# Editing a nanobody against a peptidase A2 domain-containing protein

An aspartate on a loop, paired with another right beside it, gave this site its distinctive acidic edge. The target was a peptidase A2 domain-containing protein from Candidatus Woesearchaeota, and the binder was a nanobody. Every structure and outcome here was computed, and none was measured.

Target sequence: MSKSFRYKEMNRPKGGGSAKTPMLPITLIGDNSFDSFGLIDSGADYSVIPEGIAQLLGLKYDGEKHPTFGIGGSVHCIDSKMQIQIEMDRRKYTIIIPVKVILGKKGDDMPILIGRAVFFDKFEITFMQKQMKFRLKKV

Starting nanobody: DVQLVESGGGVVQPGGSLRLSCVASGYISNVLIIGWYRQAPGKEREKVAHIFGSDYTIYADSAKGRFTISRDESKNTVYLQMNSLRPEDTAAYYCRAFSYAKYREYWGQGTLVTVSS

Numbering ran sequentially along each chain, not by an antibody scheme. In the starting model, target Asp108 and Asp109 formed salt bridges with binder Lys47 and Arg96, respectively. The binder's CDR2 loop lay against the target helix around Gly52, while CDR3 reached strands bearing target Met10, Met23 and Phe37. Each variant was compared with the working design, the best one up to that point.

## E105N

The CDR3 edit E105N was predicted to impair binding. Binder Glu105 had hydrogen-bonded to target Asn11, which the shorter, neutral asparagine may have reached less well. The variant could not be placed confidently.

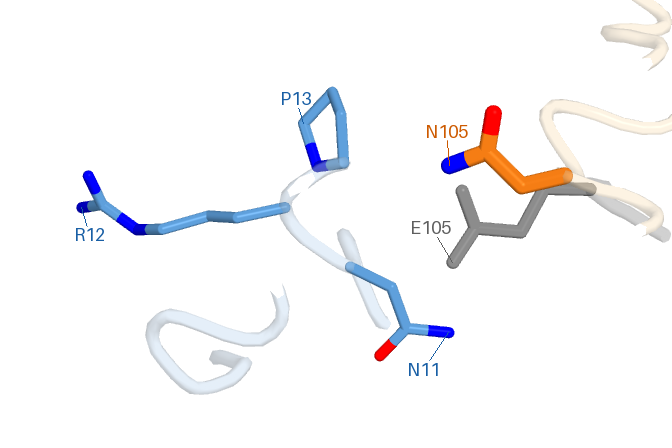
E105N, with the old side chain in gray, the new one in orange, and target Asn11, Arg12 and Pro13 in blue. Here and below, any dashes link polar atoms that lie close in one sampled model; the discussion ignores those that don't recur across predictions.

## V31I/Y59L/Y103F

With V31I/Y59L/Y103F, predicted binding was weaker. Binder Val31 had no stable contact and Tyr59 only grazed target Lys105, but binder Tyr103 had rested against target Lys8, Met10, Met23 and Phe37. Its lost hydroxyl was one possible cause, though no reliable pose emerged.

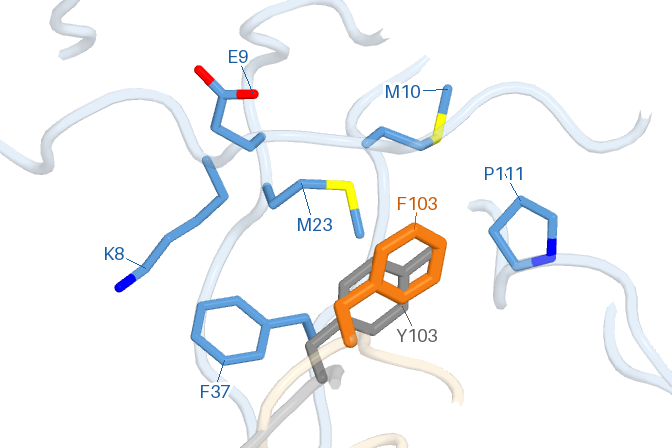
Y103F among target Lys8, Met10, Met23 and Phe37.

## Y56G/I58L/Y103R

Y56G/I58L/Y103R was predicted to bind far worse, and its pose was uncertain. Glycine removed a side chain that had hydrogen-bonded to target Glu51 and covered Gly52 and Gln55. Arginine brought charge to a largely nonpolar patch, and leucine reshaped a residue touching target Lys105 and Asp108. Any could have contributed.

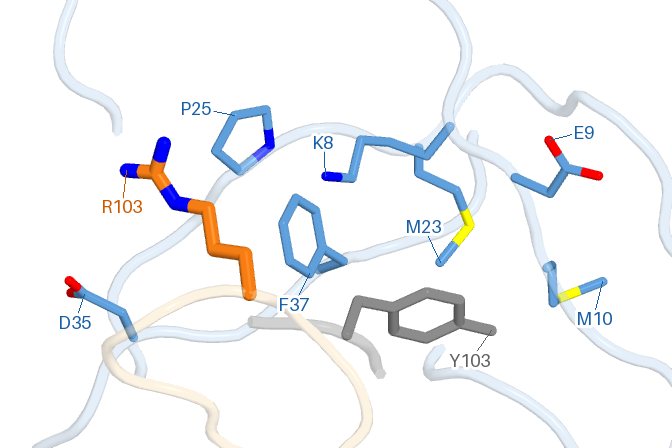
Y103R near target Met10, Met23, Asp35 and Phe37.

## Y59K/A101F/Y103L

Predicted binding became much weaker with Y59K/A101F/Y103L, leaving no dependable pose. Binder Ala101 had shared a backbone hydrogen bond with target Asp35. Phenylalanine may have disturbed that pairing, or leucine may have filled the space of binder Tyr103 poorly.

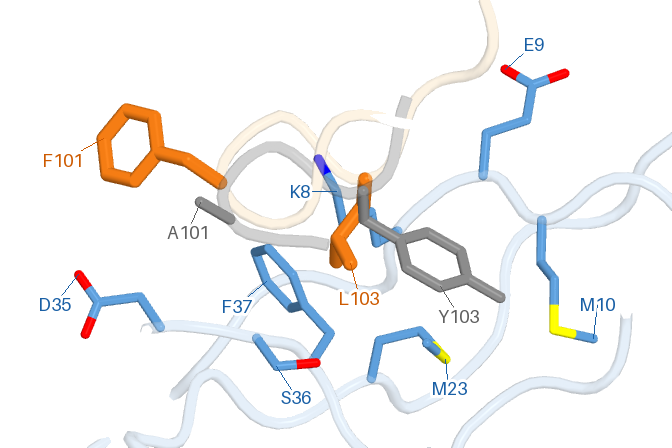
Y103L and A101F overlaid on the earlier pose, with target Met10, Met23, Asp35 and Phe37.

## E105S

E105S was predicted to bind worse and gave no trustworthy placement. Like asparagine, serine is shorter than glutamate and uncharged, suggesting that the starting design relied on the link to target Asn11.

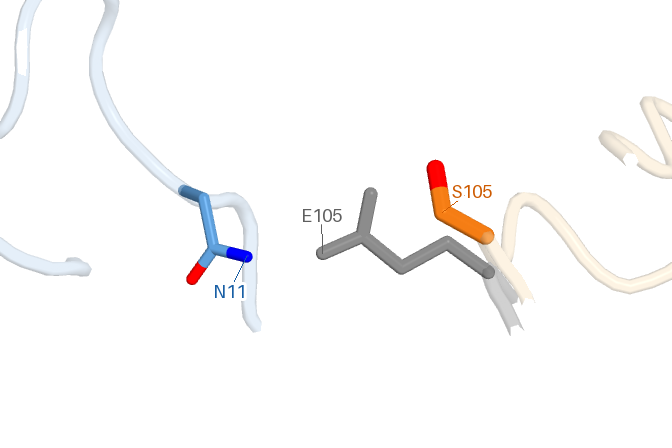
E105S beside target Asn11.

## F52K/R96H/A101R

F52K/R96H/A101R was predicted to impair binding severely. Binder Phe52 had lain against target Gly52 and Asp108, and histidine, short and mostly neutral, probably could not keep the salt bridge to target Asp109. The pose was unresolved, and no single edit could be blamed.

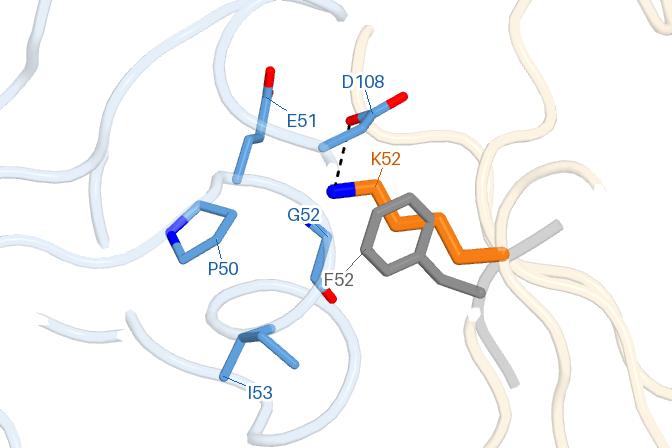
F52K near target Gly52, Ile53 and Asp108.

## Y100F

Y100F weakened predicted binding. Binder Tyr100 had nestled against target Ser36, Ile53 and Ile112. Since phenylalanine keeps the ring, the hydroxyl seemed to matter, although the starting contacts did not show why and the variant had no clear pose.

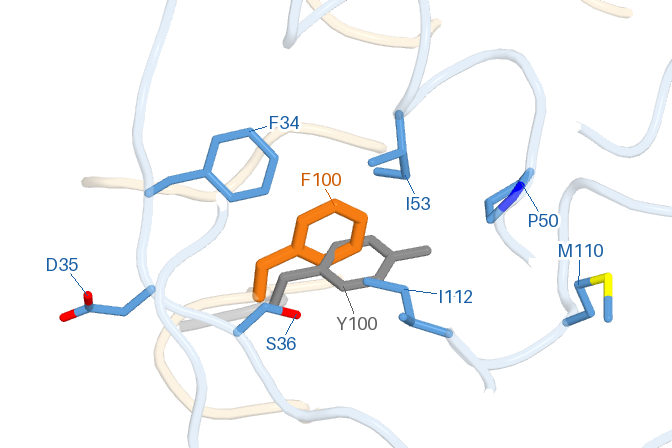
Y100F among target Ser36, Ile53, Met110 and Ile112.

## F52A/G53V/Y56W

For F52A/G53V/Y56W, predicted binding was far weaker, with no convincing pose. All three binder positions faced the target helix, Gly53 just brushing target Leu56. Removing one ring while adding bulk nearby plausibly spoiled the fit.

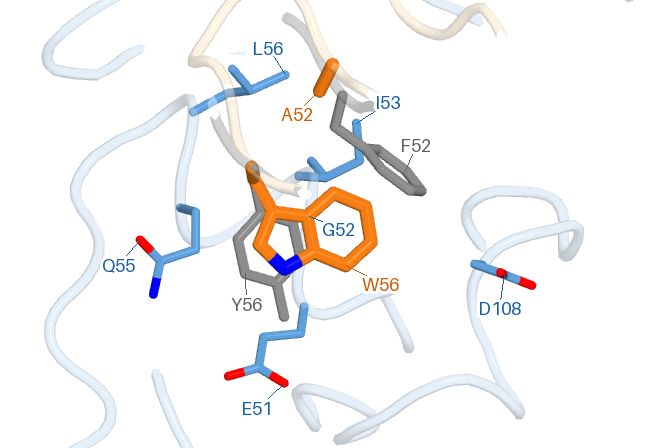
Y56W and F52A overlaid on the earlier pose, with target Glu51, Gly52, Gln55 and Asp108.

## R96Y/A101V/K102R

R96Y/A101V/K102R was predicted to bind much worse and could not be positioned reliably. Tyrosine removed the charge facing target Asp109, a likely cost. The accompanying edits may also have disturbed backbone hydrogen bonds with target Asp35 and Lys8.

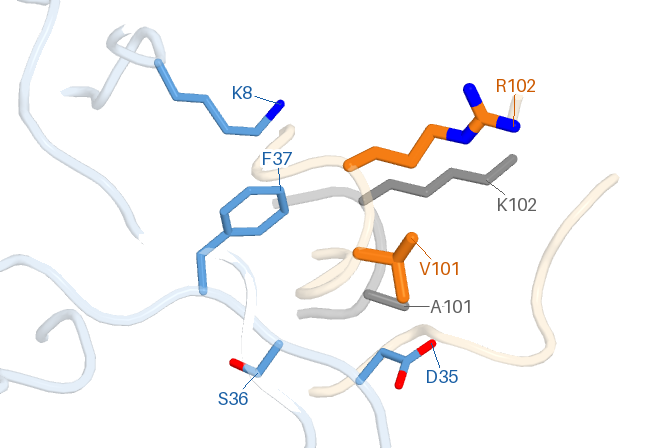
A101V and K102R overlaid on the earlier pose, with target Lys8, Asp35, Ser36 and Phe37.

## F52Y/A101S/K102T

The modelled interface improved with F52Y/A101S/K102T, which replaced the starting nanobody as the working design. Binder Tyr52 kept the old ring contacts, reached target Leu56 and added a hydrogen bond to Asp108. Binder Ser101 bonded to the backbone of target Asp35, and binder Thr102 retained the backbone bond to target Lys8.

Nearby, binder Tyr100 gained a backbone hydrogen bond to target Ser36. Binder Tyr103 lost its packing against target Lys8 but bonded to the backbones of Phe37 and Ile112. CDR3 seemed better seated, though no edit could be credited alone.

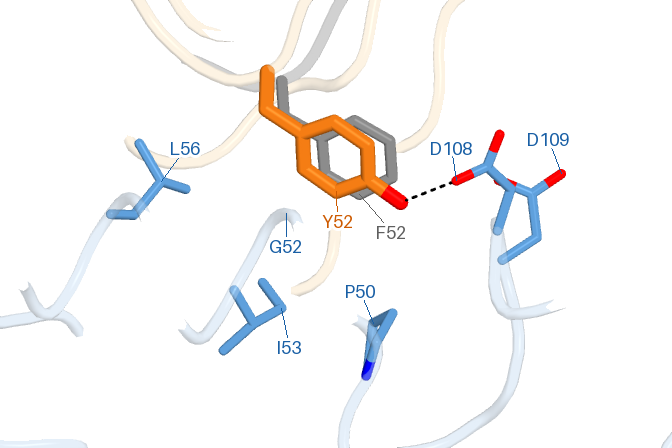
F52Y beside target Gly52, Leu56, Asp108 and Asp109.

## S101R

S101R made predicted binding far stronger and was carried forward. Serine's hydrogen bond to target Asp35 gave way to packing against target Phe34, whose ring probably suited arginine's long chain and flat tip. The earlier loss with F52K/R96H/A101R may therefore have come from its other edits or its different background.

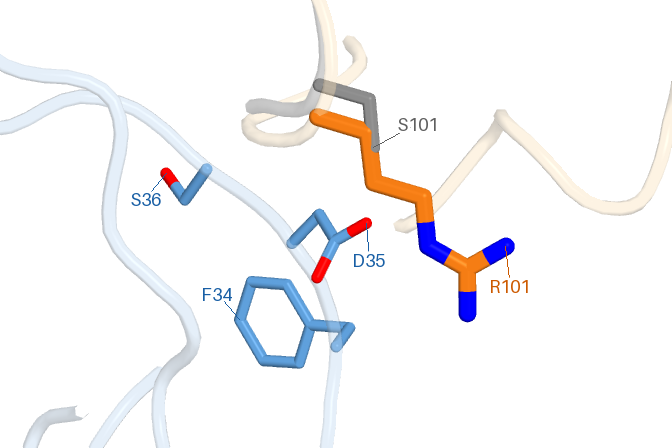
S101R alongside target Phe34, Asp35 and Ser36.

## L32H/S54R/R101S

L32H/S54R/R101S left predicted binding about the same and was not kept. In CDR1, binder His32 touched target Phe34 and Leu56, where leucine had touched only Phe34. Binder Arg54 found no lasting partner, Ser101 returned to target Asp35, and binder His50 lost its hold on target Asp108. A gain from histidine may have offset the loss of binder Arg101.

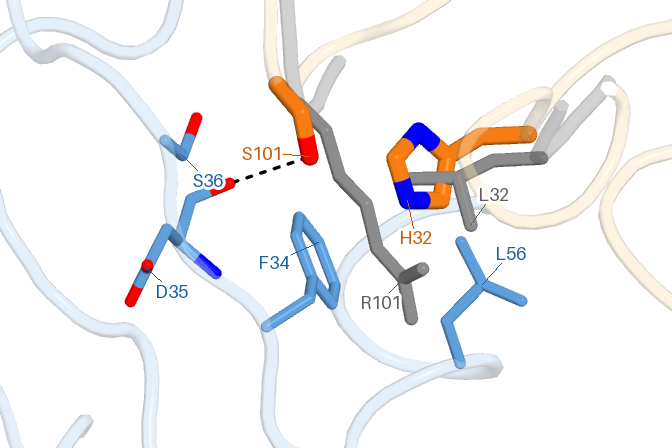
R101S and L32H with target Phe34, Asp35 and Leu56.

## Y103A

Y103A was predicted to impair binding greatly, and no credible pose remained. Alanine removed the ring lying against target Met10, Met23, Phe37 and Pro111, along with the hydroxyl bonded to the target backbone. This lone edit marked binder Tyr103 as a likely anchor.

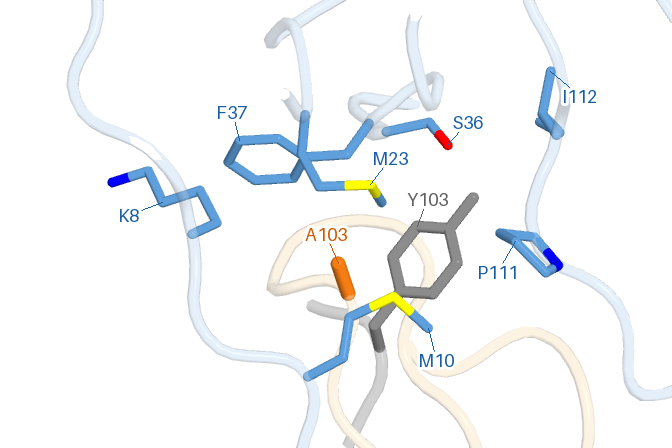
Y103A among target Met10, Met23, Phe37, Pro111 and Ile112.

## N30R/L32H/E105N

N30R/L32H/E105N was predicted to bind better and became the working design. Binder His32 again spanned target Phe34 and Leu56, while binder Ile58 and Arg101 gained contact with target Gly104 and Asp35, respectively. Binder positions 30 and 105 had no persistent contacts before or after. Glutamate had already lost its bond to target Asn11, perhaps explaining why E105N was now tolerated.

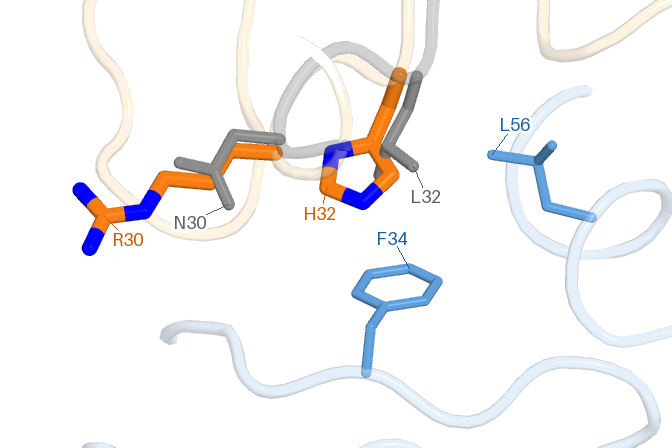
L32H and N30R with target Phe34 and Leu56.

## N105W

The modelled interface deteriorated sharply with N105W. Tryptophan spread across target Met10 through Pro13 and made a backbone hydrogen bond to Asn11, and binder Val31 reached target Phe34. However, binder His32 lost its contacts, and Tyr52 lost a bond to the backbone of target Asp109. The bulky ring may have shifted the nanobody, gaining local contacts at the expense of the wider fit.

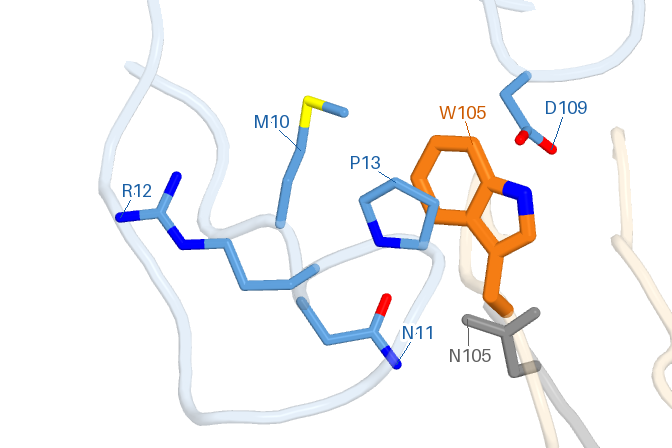
N105W with target Met10, Asn11, Arg12 and Pro13.

## H50R

With H50R, predicted binding was weaker. Histidine's packing and hydrogen bond with target Asp108 became a salt bridge, and binder Tyr100 gained packing against target Met110. Yet binder Tyr37 and Lys47 lost their bonds to target Asp109, and binder Ile58 left target Gly104. The longer arginine apparently upset an established polar network.

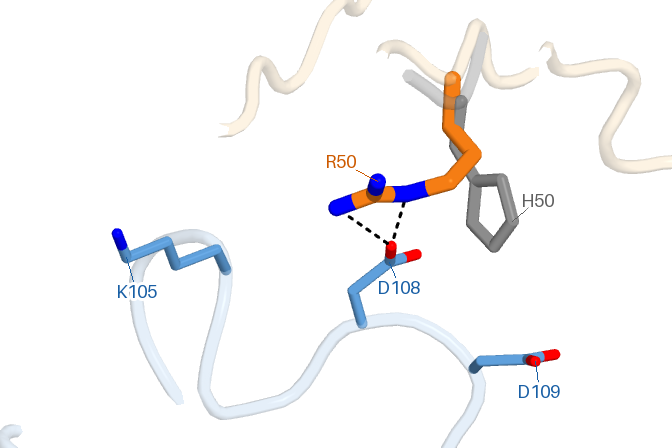
H50R near target Lys105, Asp108 and Asp109.

## H32L

The reversion H32L was predicted to bind worse. Leucine held neither target Phe34 nor Leu56, and binder Arg101 lost contact with target Asp35, although binder Val31 picked up target Phe34. This isolated a benefit from histidine, probably its ability to span the target's strand and helix.

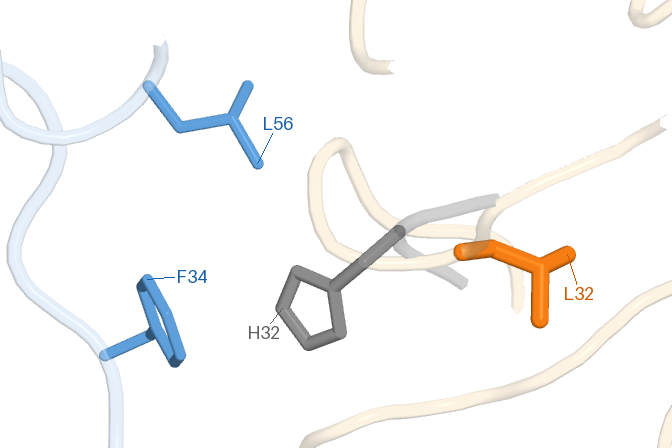
H32L beside target Phe34 and Leu56.

## The final design

The best design overall carried N30R/L32H/F52Y/A101R/K102T/E105N. It was predicted to bind far better than the start, with a confidently modelled interface.

Final sequence: DVQLVESGGGVVQPGGSLRLSCVASGYISRVHIIGWYRQAPGKEREKVAHIYGSDYTIYADSAKGRFTISRDESKNTVYLQMNSLRPEDTAAYYCRAFSYRTYRNYWGQGTLVTVSS

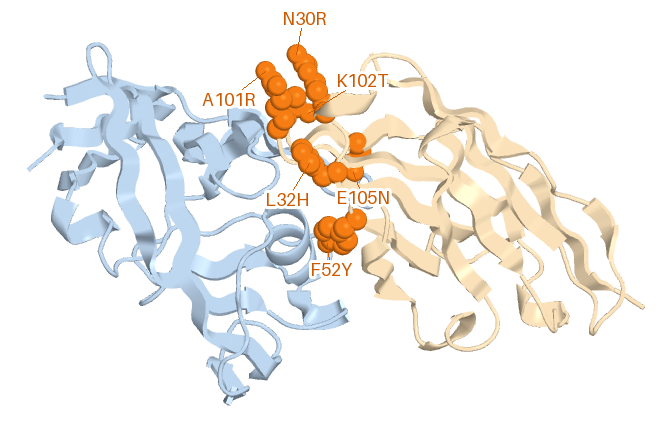
The final complex, with the target in pale blue, the binder in pale orange and side chains differing from the start as orange spheres.

## What this target wants from a binder

The predictions favored tyrosines at binder positions 100 and 103, with rings against nonpolar target residues and hydroxyls bonded to the target backbone. Near target Phe34, they preferred arginine to serine at binder position 101 and histidine to leucine at 32.

At target Asp108 and Asp109, the favored models kept hydrogen-bond donors and positive charges: binder Tyr37, Lys47, His50, Tyr52 and Arg96. Binder Tyr56 covered the helix, while Ile58 and Asp61 met target Lys105. Most of these positions were never edited alone, so their individual importance remained an inference.

The predictions argued against shrinking binder Tyr103, removing the hydroxyl of Tyr100, or placing arginine at 50 or tryptophan at 105. Those last edits made new contacts, but disturbed existing ones and weakened predicted binding.